User: The target is a bacterial DUF6881 domain-containing protein.

Target sequence: MKYLKVKWIHSLDSEPVFIYSEIDENSLEIRKVEIYLDGRIGYASKSEVSGGSNLSIEPLPSMKEISNDSQFEPIEISCAEFEGIWSNRKL

Starting minibinder: SSEKLYEILSKRADELAEEAKARVEKESGLPVQLSDYIYLRVLVSRHKIEMKGKSEEKILKVFEEFLKDLAKLYEKMKKVYLERAKQ

Folding the sequences together gives this model.
């Protein structure tokens, strides 16, 4: 498993500013948490969706390819950091 | 010039990607997921990188490939998002 945090640089209240993704060995998203500018949280897994979030259709591109667009700042995060965000998804 | 053609078609690629996103949202009534938008933006940036610094003939060929790839992605997104909208 790999864990990604992507910051999306914008000023819109209607779009997430952070996405936390758990991706499998085929780069398919299997869990996510999205954080909005006002602190709202959306989340998704294979068994549940909330806050308008849903899993990606395509494998996530590499961090290098994502960063080619200056709107996005991807970093790899630890499993522990992702699990912390996931555990708090309903707060 | 090839530089001017690159700038025109790069801007057009950005516009078409945003139009595809907006059309999926309008047709499905659902917001396009950030991870799907990331994939769409990566499709744009891949083709921009391939066009940059090339001859006009190469730039036009790459842009044609972009149009085909964008159409395929749009149809896949439309299918999935329309299905999600029924749920």
């Amino acid at each position: 498993m790999k864990y990604l945090k992507v910051k999306w640089i914008h000023s819109l209240d209607s779009e997430p500013v952070f996405i936390y993704s758990e991706i499998d060995e085929n780069s398919l998203e299997i869990r996510k948490v999205e954080i909005y500018l006002d602190g709202r949280i959306g989340y998704a897994s294979k068994s549940e969706v909330s806050g308008g979030s849903n899993l990606s259709i395509e494998p996530l591109p590499s961090m290098k390819e994502i960063s080619n667009d200056s709107q996005f700042e991807p970093i790899e995060i630890s499993c522990a950091e992702f699990e912390g965000i996931w555990s708090n998804r309903k707060l | 010039s090839s530089e001017k053609l690159y700038e025109i078609l790069s801007k057009r690629a950005d516009e078409l990607a945003e139009e595809a996103k907006a059309r999926v949202e309008k047709e499905s009534g659902l917001p396009v997921q950030l991870s799907d938008y990331i994939y769409l933006r990566v499709l744009v940036s891949r083709h921009k990188i391939e066009m940059k610094g090339k001859s006009e003939e190469k730039i036009l060929k790459v842009f044609e490939e972009f149009l085909k790839d964008l159409a395929k992605l749009y149809e896949k997104m439309k299918k999935v998002y329309l299905e999600r909208a029924k749920q």

All structures and outcomes here come from computer prediction, not measurement.

Does changing binder leucine 34 to phenylalanine leave the target bound more firmly?

Advisor: No, less firmly, the prediction says. Leu34, in the binder's second helix, rests against target Trp8, Pro16 and Ile19. The ring reaches target Val6 and Phe72 but leaves Pro16, and neighboring contacts shift, suggesting it is too bulky here.

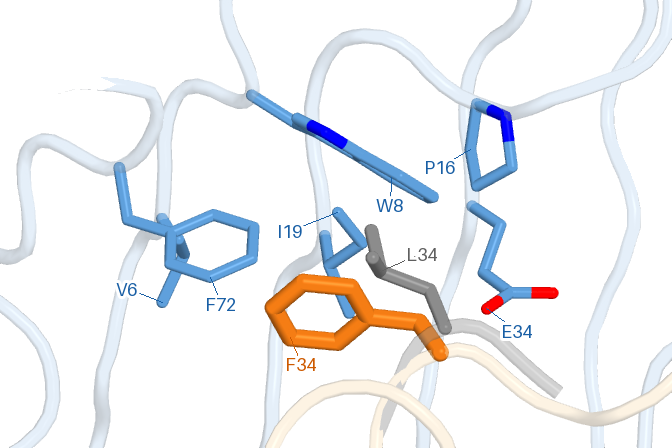
Leucine 34 to phenylalanine near target Trp8, Pro16 and Ile19, with the old side chain gray, the new one orange and target residues blue. These views use one predicted model apiece and draw its polar contacts as dashes; the text follows the consensus of the predictions, so the two can differ.

User: What is the expected effect of aspartate 36 to proline?

Advisor: It is expected to diminish binding greatly. Asp36, also in the second helix, touches target Ile57 and hydrogen-bonds to its backbone. With proline, no reliable bound arrangement emerges. Proline cannot make that side-chain bond and may also distort the helix.

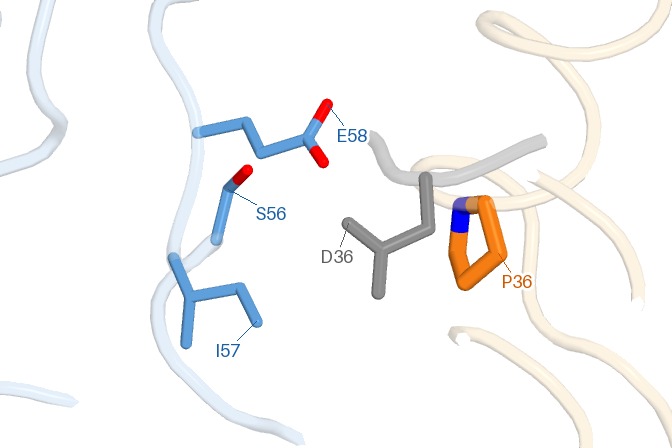
Aspartate 36 to proline beside target Ser56, Ile57 and Glu58.

User: Would glutamine 33 to alanine keep, gain or lose binding?

Advisor: It is predicted to lose binding. From the loop before the second helix, Gln33 hydrogen-bonds to the backbone of target Gly52 and Asn54 and lies against Ser53 and Asn54. Alanine only grazes Asn54, so the missing bonds probably matter.

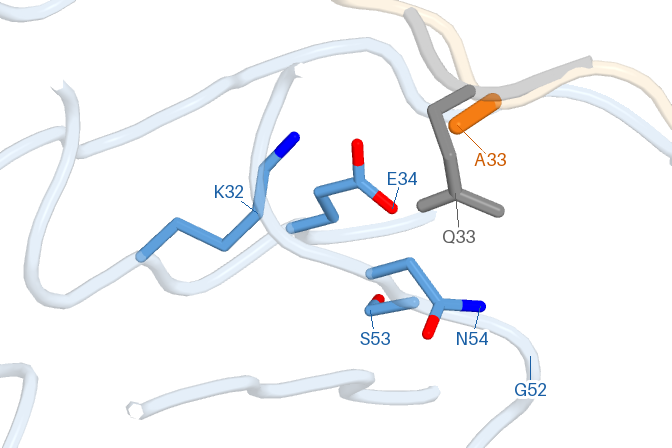
Glutamine 33 to alanine near target Gly52, Ser53 and Asn54.

User: Does methionine 77 to leucine tighten the hold?

Advisor: No, the modelled hold is far weaker. Met77, in the third helix, leans on target Ile57, which leucine hardly reaches. Binder Asp36 also loses its bond to Ile57. Branched leucine may fit poorly where flexible methionine can adapt.

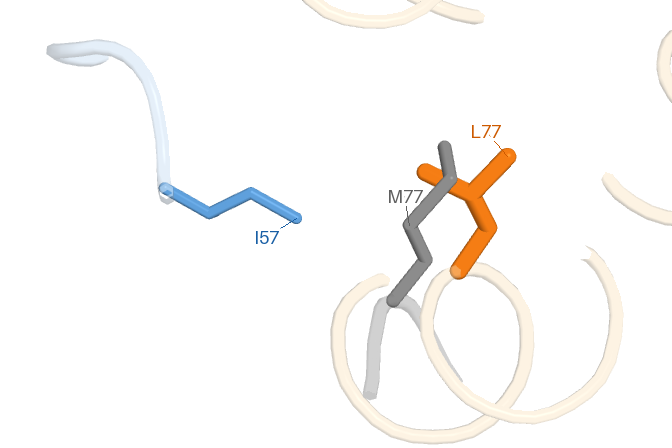
Methionine 77 to leucine beside target Ile57.

User: How should glutamine 33 to proline affect binding?

Advisor: Predicted binding falls sharply, and the complex has no trustworthy placement. Proline cannot replace glutamine's bonds to target Gly52 and Asn54, and it may force the binder's loop into an unsuitable shape.

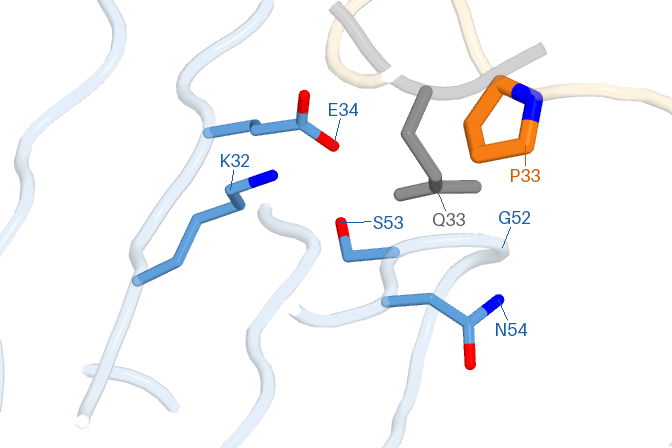
Glutamine 33 to proline near target Gly52, Ser53 and Asn54.

User: Is valine 42 to alanine likely to keep, gain or lose binding?

Advisor: It is likely to gain binding in the prediction, and becomes the best design so far. Val42, in the second helix, meets target Pro61, Glu65 and Ile66, while alanine keeps only Pro61. The smaller side chain may let the helix settle better: binder Ile38 now reaches Pro61, and Gln33 adds a hydrogen bond to target Lys32.

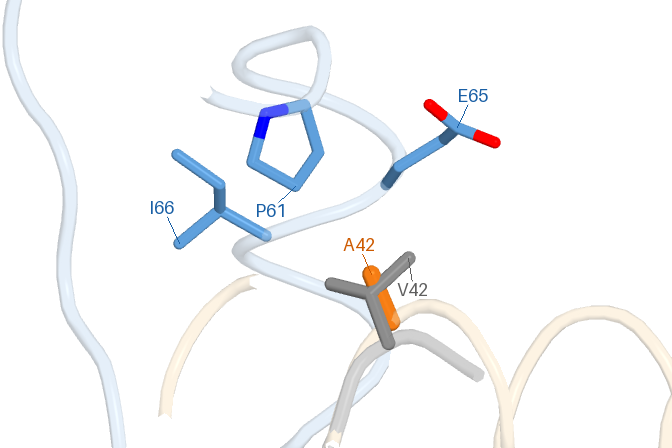
Valine 42 to alanine near target Pro61, Glu65 and Ile66.

User: With Ala42 in place, does tyrosine 37 to threonine bind more firmly?

Advisor: No, it is computed to bind less firmly. Tyr37, in the second helix, sits against target Trp8 and Phe72. Threonine retains only Trp8, which suggests that spanning these two aromatic residues takes a large side chain.

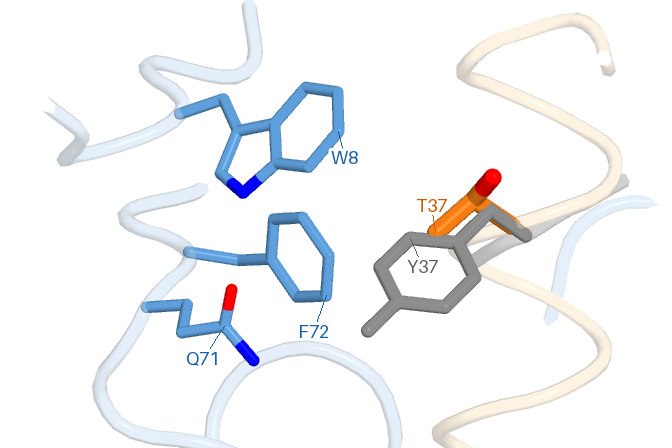
Tyrosine 37 to threonine near target Trp8 and Phe72.

User: What is expected from glutamine 33 to phenylalanine?

Advisor: A large drop in predicted binding, with no dependable model of the complex. The ring cannot form glutamine's hydrogen bonds to target Lys32, Gly52 and Asn54, and may crowd this polar spot.

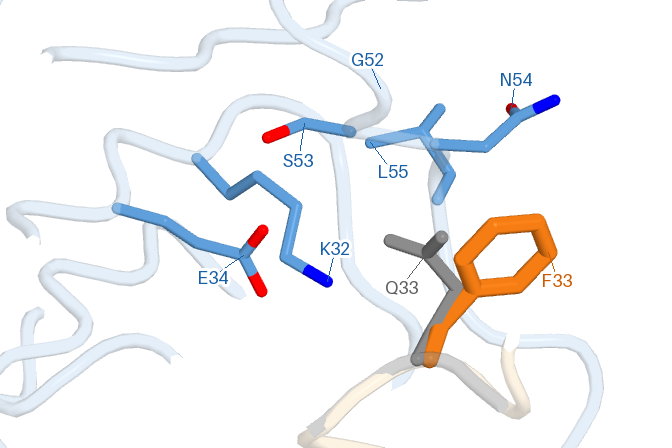
Glutamine 33 to phenylalanine near target Lys32, Gly52 and Asn54.

User: Does arginine 84 to lysine keep, gain or lose binding?

Advisor: It is expected to lose a great deal. Arg84, late in the third helix, lies against target Asn54 and hydrogen-bonds to the Leu55 backbone. Lysine preserves the charge and the bond but not the Asn54 contact, so that packing may be what counts.

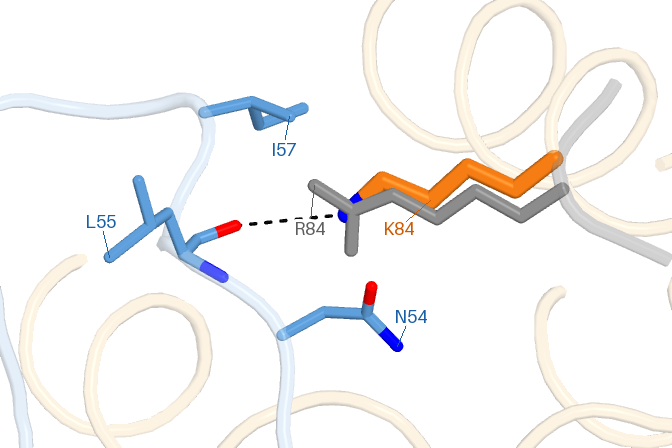
Arginine 84 to lysine near target Asn54 and Leu55.

User: Does leucine 34 to alanine hold the target more firmly than the best design so far?

Advisor: Yes, far more firmly in the prediction, and it is carried forward with Ala42. Alanine still touches target Trp8, Pro16 and Ile19. Binder Asp36 regains packing against target Ile57, though Gln33 loses its bond to target Lys32. Since phenylalanine fared worse, the likely lesson is that this hydrophobic patch leaves little room.

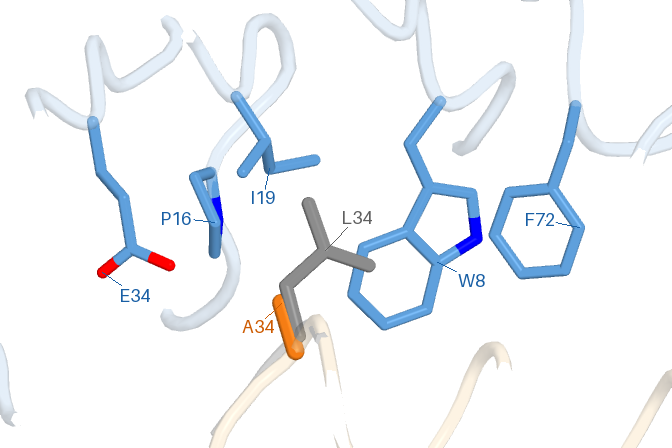
Leucine 34 to alanine near target Trp8, Pro16 and Ile19.

User: What effect should valine 80 to alanine have?

Advisor: It is expected to enhance binding, so Ala80 joins Ala34 and Ala42 in the best design so far. Both valine and alanine contact target Ile57 from the third helix, and binder Met77 now loses its contact there. Relief of crowding is plausible, but the contacts alone don't explain the gain.

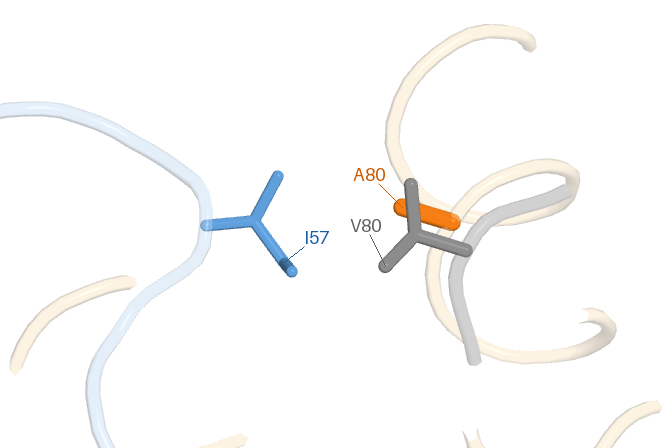
Valine 80 to alanine beside target Ile57.

User: Would glutamine 33 to isoleucine keep, gain or lose binding?

Advisor: The predicted result is a loss. Isoleucine still touches target Asn54 but gives up Ser53 and the backbone bonds to Gly52 and Asn54. Like alanine, proline and phenylalanine, it lacks a polar tip, which apparently matters here.

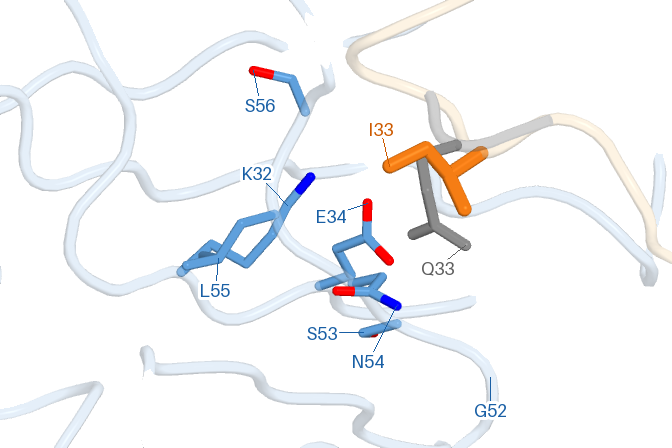
Glutamine 33 to isoleucine near target Gly52, Ser53 and Asn54.

User: Is the target held more firmly after tyrosine 39 to valine?

Advisor: No, less firmly, as modelled. Tyr39, in the second helix, covers target Glu58, Pro59 and Pro61. Valine misses Pro59, and binder Asp36 and Ile38 each lose a contact. A flat ring probably suits this proline-rich loop better.

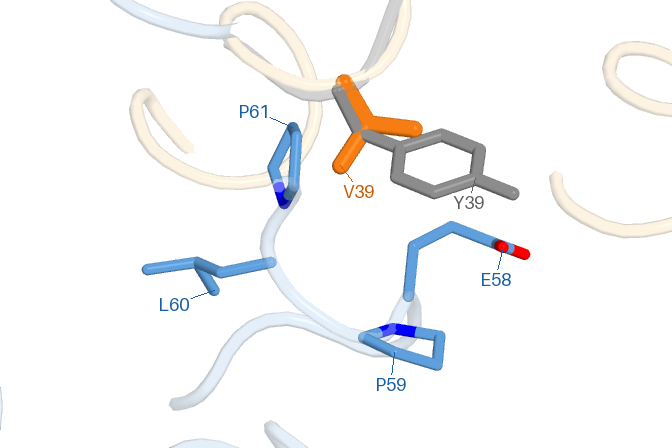
Tyrosine 39 to valine near target Glu58, Pro59 and Pro61.

User: What is the expected effect of serine 35 to phenylalanine?

Advisor: It is expected to weaken binding severely. Ser35, in the second helix, hydrogen-bonds to target Glu29 and Lys32 and touches Leu60. Phenylalanine keeps Leu60 and adds target Val6, Ile19, Ser21 and Ile23, but forfeits both bonds. Binder Gln33 and Ala34 also lose contacts, so the ring may be wedging the surfaces apart.

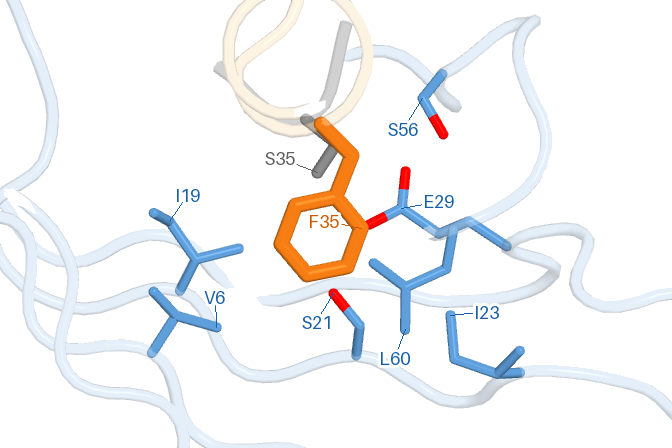
Serine 35 to phenylalanine near target Val6, Ile19, Glu29 and Leu60.

User: Is aspartate 36 to glutamate likely to keep, gain or lose binding?

Advisor: It is predicted to lose heavily. Both side chains touch target Ser56 and Ile57 and hydrogen-bond to the backbone of Ile57 and Glu58, so the contacts don't account for it. Perhaps the longer side chain makes those bonds only under strain.

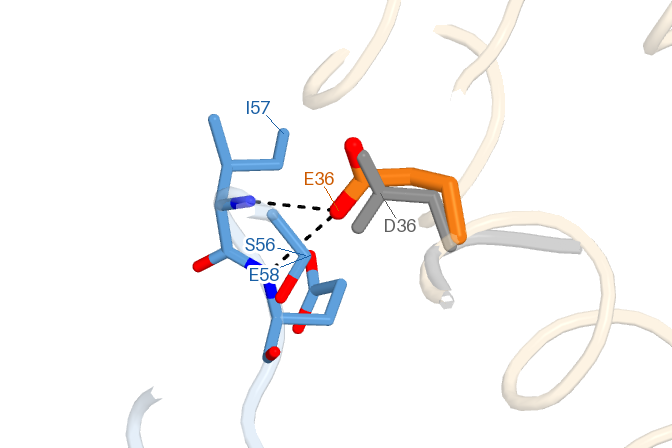
Aspartate 36 to glutamate beside target Ser56, Ile57 and Glu58.

User: Does arginine 84 to leucine give a firmer hold?

Advisor: No, the predicted hold is about as firm, and Arg84 stays. Leucine drops arginine's contact with target Ile57 and its bond to Leu55, but keeps Asn54. Lysine kept the bond and lost Asn54, so packing there seems more important than charge, although lysine was tried in an earlier design.

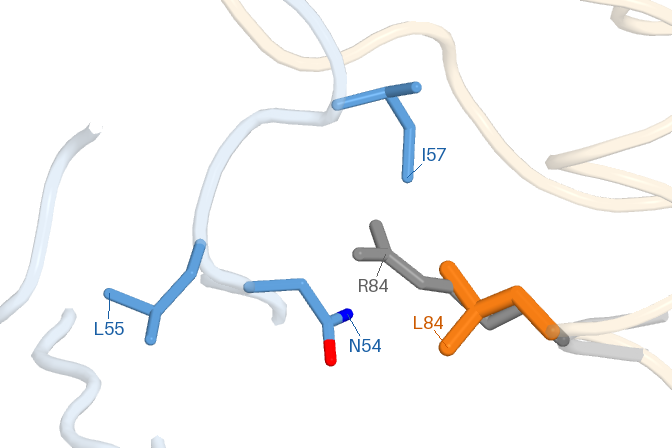
Arginine 84 to leucine near target Asn54, Leu55 and Ile57.

User: Which design is best overall, and what does this target want?

Advisor: The best combines leucine 34 to alanine, valine 42 to alanine and valine 80 to alanine. Its interface is confidently modelled, and its predicted binding is far better than the starting design's.

Final sequence: SSEKLYEILSKRADELAEEAKARVEKESGLPVQASDYIYLRALVSRHKIEMKGKSEEKILKVFEEFLKDLAKLYEKMKKAYLERAKQ

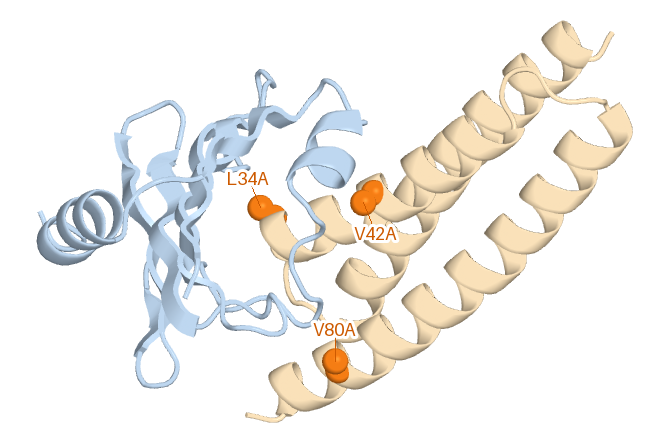
The whole final complex, with the target pale blue, the binder pale orange and side chains that differ from the start as orange spheres.

The predictions favor small side chains at binder positions 34, 42 and 80, facing target Trp8, Pro61 and Ile57 respectively. They favor keeping the aromatic Tyr37 against target Trp8 and Phe72, and Tyr39 along target Pro59 and Pro61. Binder Gln33, Ser35 and Asp36 supply hydrogen bonds, and every replacement tried there fares worse. Methionine is preferred to leucine at 77, while position 84 accepts arginine or leucine, both of which reach target Asn54.

Binder Ile38 adds hydrophobic packing, and binder Lys21, Arg41, Arg46 and Lys76 form salt bridges with target Glu15, Asp69, Glu65 and Glu58, though no step tests these positions.

The predictions argue against bulky rings at binder positions 33 to 35, proline at 33 or 36, and assuming that similar residues are interchangeable, as glutamate at 36 and lysine at 84 illustrate.